A phenylalanine in a loop of the target is the most distinctive residue of this site, with another close by and a short strand alongside. The target was a bacterial tRNA pseudouridine32 synthase/23S rRNA pseudouridine746 synthase, and the binder was a helical minibinder of 89 residues. The structures were all modelled, so every effect on binding is a prediction, not a measurement.

Target sequence: MTPLCVLHIDAHMLVIDKPAGLAVHPGPRTPRSLEGRLGELAFGFRRLPQPAHRLDRDTSGCLVLARHPKALKRLGGLFADGRIAKTYLALLDAVPEQGEGRIEAPLAKVSSAAAGWRMVVDPAGKPAATRWRLLAAHEGQALVVFFPETGRTHQIRIHAAHGLAPIVGDPIYGGGEGAMRLHSAGVVIPYRDEAPVSASAPLPADWPLWARDAANEKGPPFQATPSA

Starting binder: MSGPEAKERRMVMTATTIMYLIIWRQARRGENVEEKLKEALIEIDKLMKEAGFTDKEERERMIKEAYERALKTVKEMIEIEEEDEEEER

Predicted complex (target, then binder):
């Protein structure tokens, strides 16, 4: 079991580099989860930290945890108000013709006993918007940075599939087999009047070298600063 | 931040964590931690060299930043723990 990588620590919060495949909360198919490992993240407090938001099981990268209840309330409010800037990297199965754009498509959850659940684009769904920019392309795949303006379930995954191309390895929205290539590369958190907390997670080592090189050259936040 | 800046920041956070946990033991238990801090500084310098931070001035600046962060973290943790104890009573 690989130790959890800490990207930022202070008295109020942690940011970790969550590995792909680790669910935040337990579920029917994920008996091992971050929730069962919070003891590794106490770092001197009696209280265990609590996630302030979620990442999908197969999404890697920056996950923010609150180290005490007042911080959880504050961070939760910041996430809800869209005040935390989030930067994701993904590999897509096609190269967009445009260099950047904004996908505005409401999302709704659909389910059936036979198929389980997924998200769909639905005009009657909850508002969702994601900005994006092409960083690099190689042999028909693209490295794209995403700046979600909202935080809906599977938002980047379905917005990519709907407006651009499926994320490589996304088993639900048409990305084929293999590891899902979606990574939370950075967060900027205006916790108090002090300078904001920022954290960056490098692309995992099992991503293609061309993508890792491009991400390092462009650098977080990848030259686009989301407005809060 | 760039890849090198992100690497430096992760190292500073590692150093901060090592130091504040030691200082926290003094604050919570009254332990004399002088020897452990000296040992930790040696270990941190070694970790920085192994990670490729070969310039001594750069390592000293990173260690100073980490120490300042550790002190701030312990001060705030004390305040948080005191608030928690008051609420439980």
């Amino acid at each position: 079991m690989t130790p959890l990588c800490v990207l930022h620590i202070d008295a109020h919060m942690l940011v970790i580099d969550k590995p792909a495949g680790l669910a935040v909360h337990p579920g029917p198919r994920t008996p091992r989860s971050l929730e069962g490992r919070l003891g590794e993240l106490a770092f001197g407090f009696r209280r265990l930290p609590q996630p302030a938001h979620r990442l999908d099981r197969d999404t890697s990268g920056c996950l923010v945890l609150a180290r005490h209840p007042k911080a959880l309330k504050r961070l939760g409010g910041l996430f809800a108000d869209g005040r935390i800037a989030k930067t994701y990297l993904a590999l897509l199965d096609a190269v967009p013709e445009q260099g950047e754009g904004r996908i505005e498509a409401p999302l709704a959850k659909v389910s059936s006993a036979a198929a389980g659940w997924r998200m769909v684009v639905d005009p009657a769904g909850k508002p969702a918007a994601t900005r994006w920019r092409l960083l690099a392309a190689h042999e028909g795949q693209a490295l794209v940075v995403f700046f979600p303006e909202t935080g809906r379930t599977h938002q980047i995954r379905i917005h990519a599939a709907h407006g651009l191309a499926p994320i490589v390895g996304d088993p639900i929205y048409g990305g084929g087999e293999g590891a899902m290539r979606l990574h939370s590369a950075g967060v900027v958190i205006p916790y108090r009047d002090e300078a904001p907390v920022s954290a960056s997670a490098p692309l995992p080592a099992d991503w293609p070298l061309w993508a890792r090189d491009a991400a390092n050259e462009k650098g977080p936040p990848f030259q686009a600063t989301p407005s809060a | 931040m760039s890849g090198p800046e992100a690497k430096e920041r992760r190292m500073v956070m590692t150093a901060t964590t090592i130091m504040y946990l030691i200082i926290w033991r003094q604050a919570r238990r009254g332990e004399n931690v002088e020897e452990k801090l000296k040992e930790a500084l040696i270990e941190i310098d070694k970790l920085m060299k192994e990670a490729g931070f070969t310039d001594k001035e750069e390592r000293e600046r990173m260690i100073k930043e980490a120490y300042e962060r550790a002190l701030k973290t312990v001060k705030e943790m004390i305040e948080i723990e005191e608030e928690d104890e008051e609420e439980e009573r």

The binder's first helix lay along the target's strand at Leu7, His8 and Ile9 and reached the loop residue Phe43. Its third helix covered the target's Ala11, Phe45 and His68, with acidic side chains meeting Arg47 and Lys70. This design was the first baseline, the running best from which each candidate was made and against which it was judged.

## Candidate 1

Changing the binder's threonine 17 to methionine, isoleucine 80 to glutamate and glutamate 81 to aspartate brought a large predicted loss. Met17 reached beyond the target's Phe43 to Val6 and Ile9, and Asp81 added a salt bridge to Arg46. However, where Ile80 had rested against Ala11, Phe45 and His68, glutamate kept only His68. A charge in that largely nonpolar spot was a plausible cause, though the changes were not separated here.

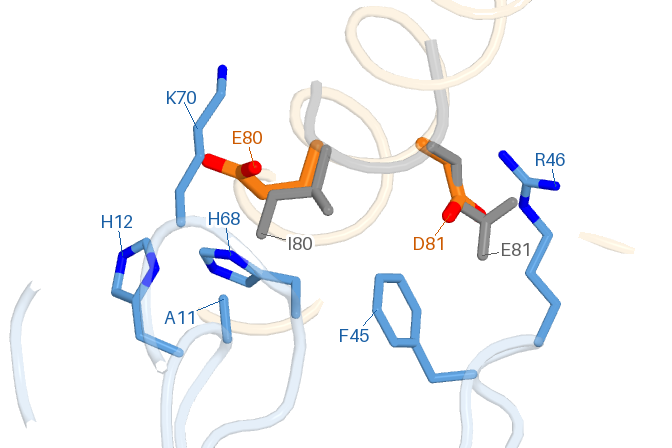
Isoleucine 80 to glutamate and glutamate 81 to aspartate, with old side chains gray, new ones orange and target residues, including Ala11, Phe45, Arg46 and His68, blue. The close-ups each come from a single predicted structure, whose polar contacts are dashed; a bond that most other predictions lack is treated as absent in the text.

## Candidate 2

With arginine 9 to tyrosine, in the first helix, the modelled interaction got stronger. Arg9 had hydrogen-bonded to the backbone of the target's Ser198, whereas the tyrosine lay against His8 and hydrogen-bonded to it. A fairly rigid ring offering both surface contact and a polar group probably suited the histidine. This became the baseline.

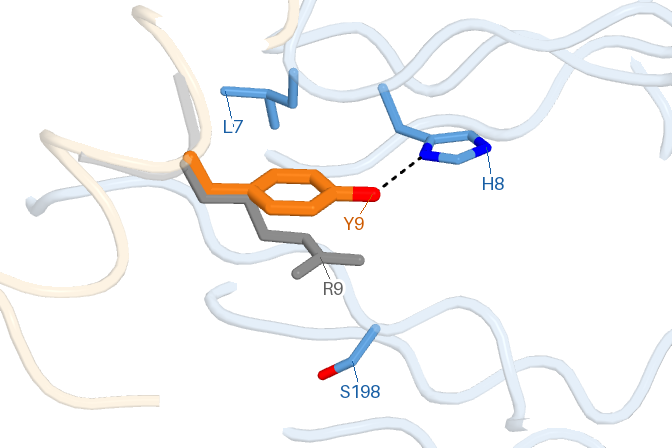
Arginine 9 to tyrosine, with the target's Leu7, His8 and Ser198.

## Candidate 3

Glutamate 8 to lysine, threonine 73 to valine and methionine 77 to alanine gave a design predicted to bind worse. The binder's position 8 stayed clear of the target. In the third helix, position 73 traded the target's Ala11 for Asp10, and Ala77 kept Phe45 but lost Ala11. Elsewhere, the binder's Tyr9 no longer lay against His8, and Glu83 lost its salt bridge to Lys70. Uncovering Ala11 may have mattered, but no single change could be blamed.

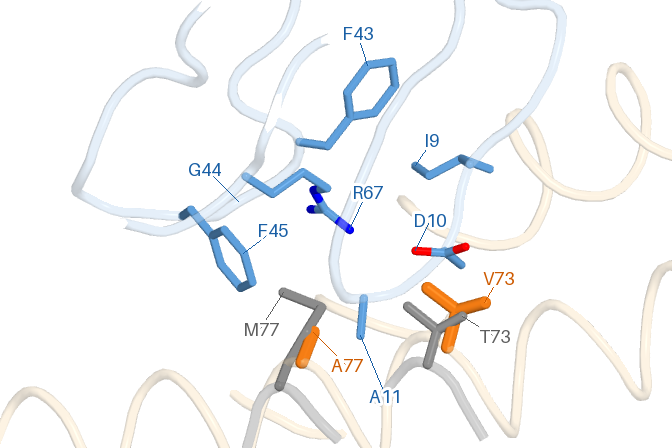
Methionine 77 to alanine and threonine 73 to valine, with the target's Asp10, Ala11 and Phe45.

## Candidate 4

The next candidate combined arginine 10 to leucine, leucine 21 to isoleucine and glutamate 81 to leucine, and was expected to be a much weaker binder. Arg10 had stretched across the target's Leu7 and Pro202, while the shorter leucine reached only Leu7. Ile21 still met Phe43, and Leu81 settled against Phe45 and Arg46, although the binder's Ile80 came away from Phe45. Lost reach at position 10 was one possible cause.

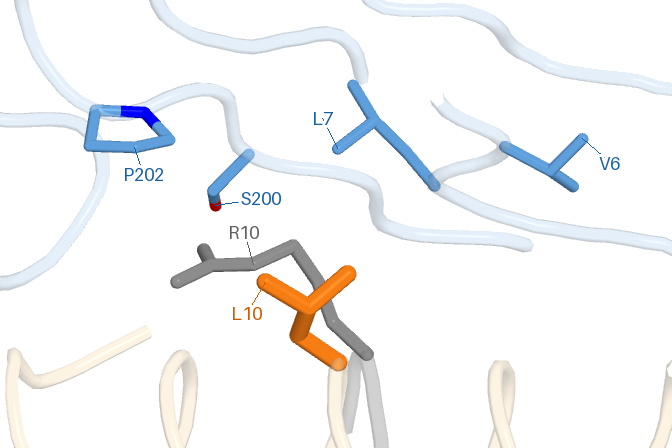
Arginine 10 to leucine, with the target's Leu7 and Pro202.

## Candidate 5

Arginine 10 to tyrosine, lysine 72 to serine and isoleucine 80 to methionine made the modelled interaction much weaker. Tyrosine, like leucine, kept the target's Leu7 and lost Pro202. Met80 held Ala11 and His68 but gave up Phe45, and neither residue at position 72 engaged the target consistently. The repeated pattern hinted that arginine's long chain was useful for spanning Leu7 and Pro202, though it was never changed alone.

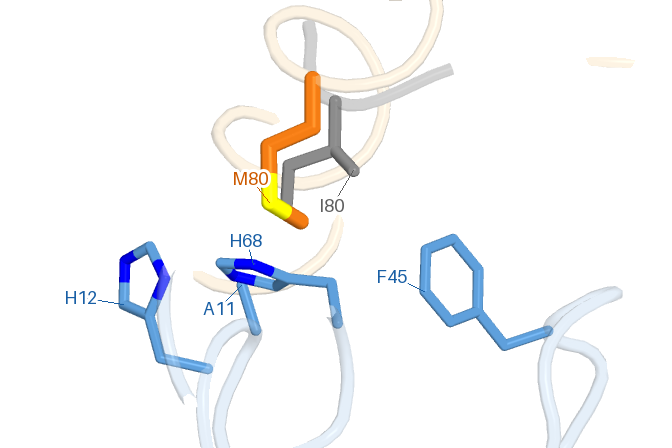
Isoleucine 80 to methionine, with the target's Ala11, Phe45 and His68.

## Candidate 6

Glycine 3 to proline left predicted binding about the same. The glycine had made no lasting contact, while the proline touched the target's Asn216, and the binder's distant Glu87 picked up a salt bridge to Lys70. Proline is often tolerated at the start of a helix, but these peripheral contacts apparently added little, and the change was not kept.

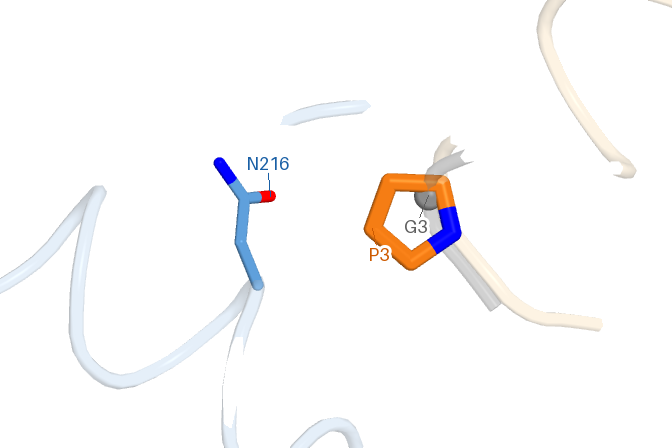
Glycine 3 to proline, with the target's Asn216.

## Candidate 7

Leucine 21 to isoleucine, glutamate 76 to proline and methionine 77 to leucine together produced a large predicted loss. In the baseline, Leu21 met the target's Phe43, Glu76 grazed Ala11 and His12, and Met77 covered Ala11 and Phe45. The variant could not be placed reliably, so its contacts were unknown. Proline was the natural suspect, since it lacks the backbone NH needed within a helix.

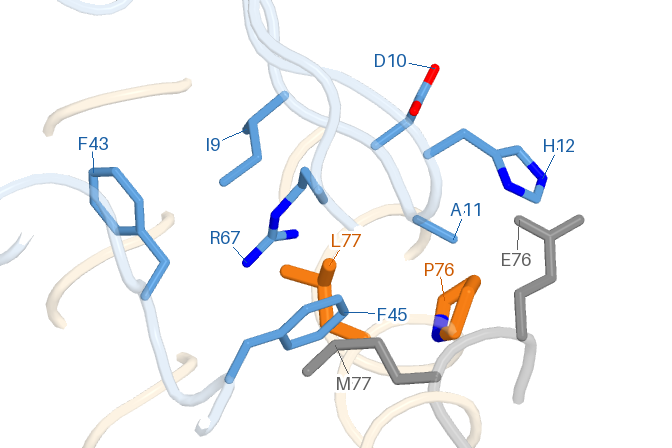
Methionine 77 to leucine and glutamate 76 to proline, with the target's Ala11, His12 and Phe45.

## Candidate 8

With isoleucine 80 to threonine alone, the design was predicted to bind far worse. Threonine retained the target's His68 but lost Ala11 and Phe45. New contacts elsewhere, including a hydrogen bond from the binder's Glu76 to His12, did not compensate. Both side chains branch at the beta carbon, so isoleucine's greater nonpolar bulk was probably what counted.

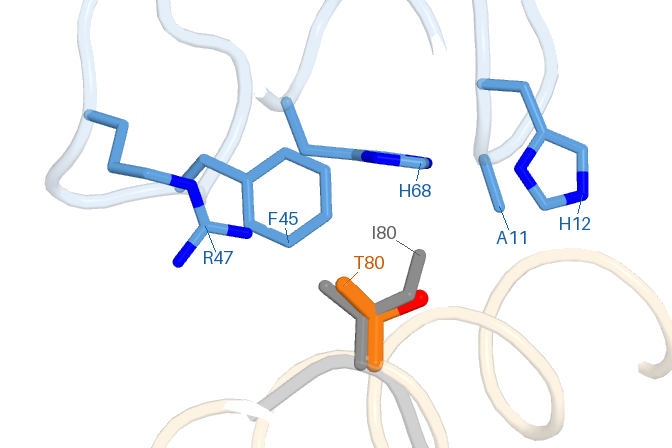
Isoleucine 80 to threonine, with the target's Ala11, Phe45 and His68.

## Candidate 9

After methionine 13 to glutamate, glutamate 76 to aspartate and aspartate 84 to glutamine, the modelled interaction got far weaker. Met13 had lain along the target's His8 and Ile9, and glutamate replaced that contact with a hydrogen bond to the Ile9 backbone. Asp76 touched Ala11, while Gln84 gave up the salt bridge to Arg47. Either lost cover on the strand or the lost charge pair could have contributed, despite new salt bridges from the binder's Glu87 and Glu88.

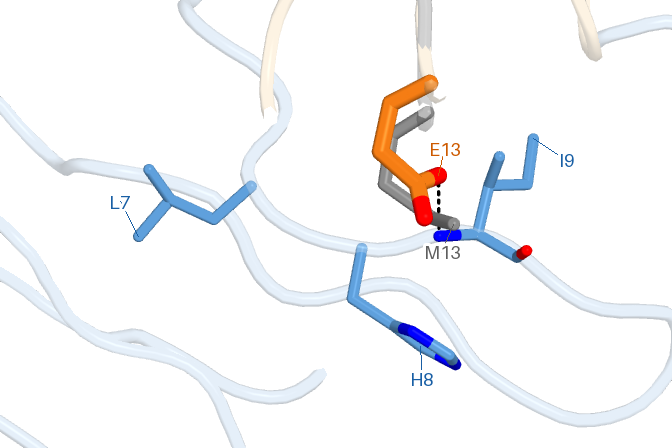
Methionine 13 to glutamate, with the target's Leu7, His8 and Ile9.

## Candidate 10

Leucine 21 to tyrosine, arginine 28 to histidine and methionine 77 to proline yielded what was expected to be a far weaker binder. The original residues had met the target's Phe43, brushed Gly44, and covered Ala11 and Phe45, respectively. No trustworthy arrangement of the new complex emerged. Another proline inside the third helix suggested backbone disruption, although crowding by Tyr21 could not be excluded.

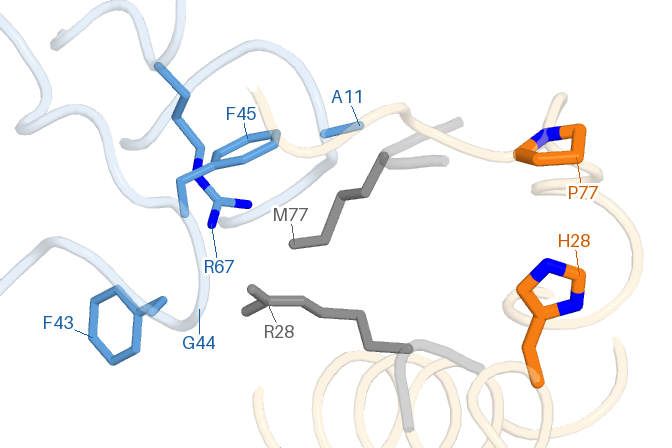
Methionine 77 to proline and arginine 28 to histidine, laid onto the earlier design's pose, with the target's Ala11, Gly44 and Phe45.

## Candidate 11

Isoleucine 80 to asparagine was a predicted loss. The asparagine only skimmed the target's His12 and His68, abandoning Ala11 and Phe45. This fitted a preference for a nonpolar side chain here, though the contacts did not explain why asparagine cost less than threonine.

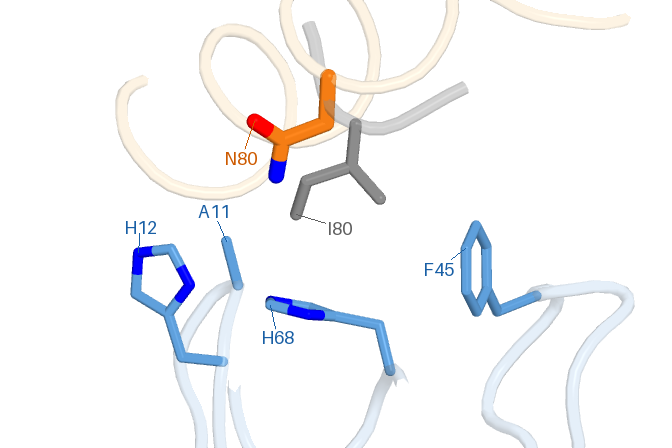
Isoleucine 80 to asparagine, with the target's Ala11, His12, Phe45 and His68.

## Candidate 12

Isoleucine 80 to glutamate, this time on its own, was predicted to bind much worse. Glu80 lay against the target's His12 and His68 and formed a salt bridge with Lys70, but left Ala11 and Phe45. In the first helix, the binder's Tyr9 and Met13 also lost some contact with the strand. An ion pair evidently could not replace isoleucine's fit, and this change may have accounted for much of the first candidate's loss.

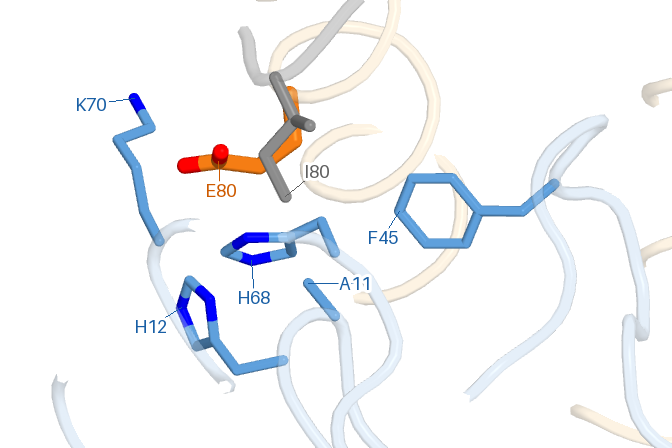
Isoleucine 80 to glutamate, with the target's Ala11, Phe45, His68 and Lys70.

## Candidate 13

Lysine 36 to alanine, threonine 73 to isoleucine and methionine 77 to leucine gave a predicted gain. Position 36, in the second helix, remained out of contact. Ile73 left the target's Ala11 for Ile9 and Asp10, while Leu77 preserved the contacts with Ala11 and Phase45's ring. The binder's Glu76 and Glu81 closed onto Ala11 and Phe45 respectively, and Ile80 now touched only His68, so its earlier contacts were not indispensable in themselves. Extra nonpolar surface beside the target's Ile9 was a plausible benefit, but the credit belonged to the set, which was carried into the new baseline.

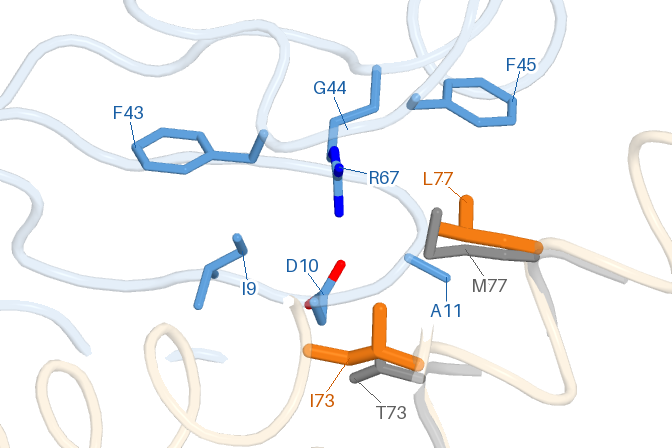
Methionine 77 to leucine and threonine 73 to isoleucine, with the target's Ile9, Asp10, Ala11 and Phe45.

## Candidate 14

Methionine 13 to arginine made the modelled interaction much weaker. Methionine had rested on the target's Leu7 and His8, whereas arginine lay against Val6 and Leu7 and hydrogen-bonded to their backbone. Meanwhile the binder's Arg10 lost Leu7 and Pro202, and Tyr20 lost Ile9. Together with the glutamate variant, this suggested that backbone hydrogen bonds from a charged residue were a poor substitute for methionine's nonpolar fit.

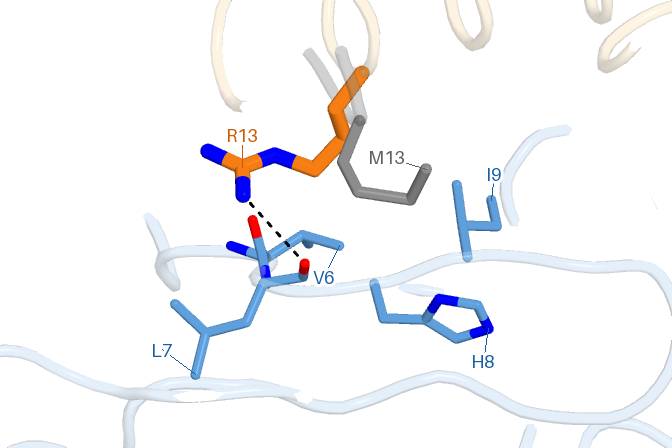
Methionine 13 to arginine, with the target's Val6, Leu7 and His8.

## Candidate 15

Changing tyrosine 9 to arginine, tyrosine 20 to phenylalanine and tyrosine 67 to phenylalanine gave a design expected to be a weaker binder. Arg9 returned to the target's Ser198 backbone, giving up His8. Phe20 lay against Phe43 and Arg67 but lost Ile9 and, lacking a hydroxyl, the hydrogen bonds to Arg67 and the Phe43 backbone. The binder's position 67 stayed off the interface. Because the reversal at position 9 undid an earlier predicted gain, the hydroxyl's value remained uncertain.

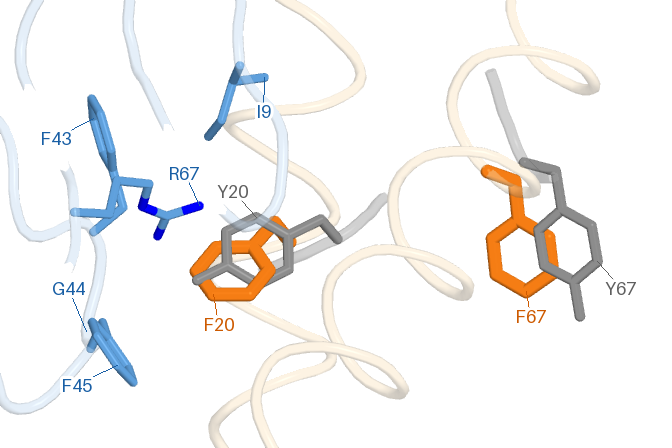
Tyrosine 20 to phenylalanine and tyrosine 67 to phenylalanine, with the target's Ile9, Phe43 and Arg67.

## Candidate 16

Lysine 72 to aspartate made no appreciable difference to predicted binding. This third-helix lysine had formed a salt bridge with the target's Glu194, and the aspartate found no regular partner. The bridge had come and gone in earlier baselines and was probably worth little. The baseline kept its lysine.

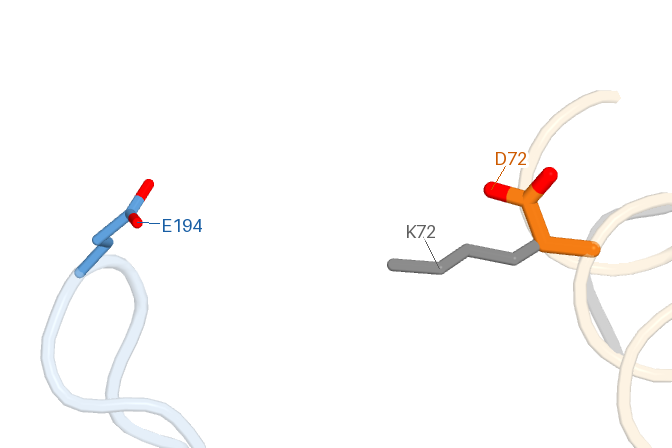
Lysine 72 to aspartate, with the target's Glu194.

## Candidate 17

With isoleucine 23 to leucine, leucine 41 to isoleucine and leucine 77 to glycine, the modelled interaction was essentially unchanged. Positions 23 and 41 did not engage the target. Gly77 scarcely reached Ala11 and Phe45, but the binder's Ile80 regained Ala11 and Trp24 moved onto Phe45. Neighbours may thus have covered for the missing side chain, which cautions against blaming small size at position 77 for the third candidate's loss. These changes were not kept.

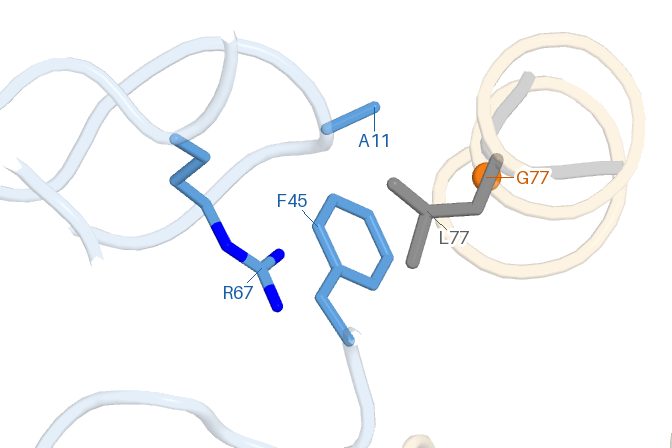
Leucine 77 to glycine, with the target's Ala11, Phe45 and Arg67.

## The final design

The best design overall was candidate 13, carrying arginine 9 to tyrosine, lysine 36 to alanine, threonine 73 to isoleucine and methionine 77 to leucine. It was predicted to bind far better than the starting design, and its interface was modelled with confidence.

Final binder: MSGPEAKEYRMVMTATTIMYLIIWRQARRGENVEEALKEALIEIDKLMKEAGFTDKEERERMIKEAYERALKIVKELIEIEEEDEEEER

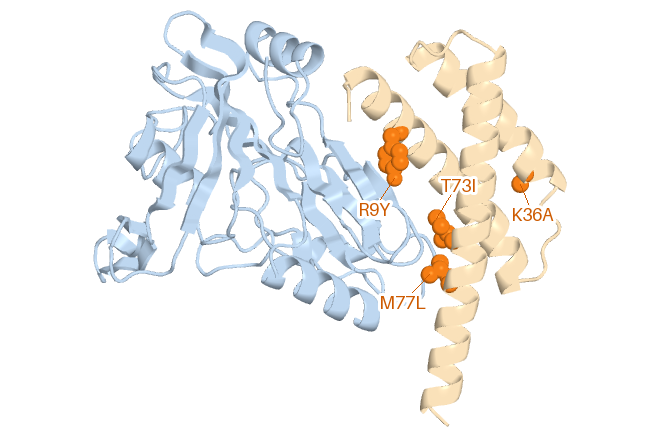
The whole final complex, with the target pale blue, the binder pale orange and the side chains that differ from the start as orange spheres.

## What the target wants

Along the target's strand, the predictions favored tyrosine at binder position 9, facing His8, and methionine at position 13. Less firmly, they favored the long Arg10 across Leu7 and Pro202. The binder's Thr17, Tyr20 and Leu21 surrounded the target's Phe43, with Tyr20 and Trp24 hydrogen-bonding to the loop backbone, though none was tested alone.

In the third helix, the clearest predicted preference was for isoleucine at position 80, beside the target's His68. Ile73 and Leu77 were favored as part of a set, covering Ile9, Ala11 and Phe45, although position 77 also tolerated glycine in one combination. The acidic Glu83, Asp84 and Glu87 complemented the target's Arg46, Arg47 and Lys70, while the salt bridge from Lys72 looked dispensable.

The predictions argued against polar or charged residues at position 80, charges at position 13 and, probably, proline within the third helix. Above all, they discouraged trading a well-fitted nonpolar side chain for a new hydrogen bond or salt bridge.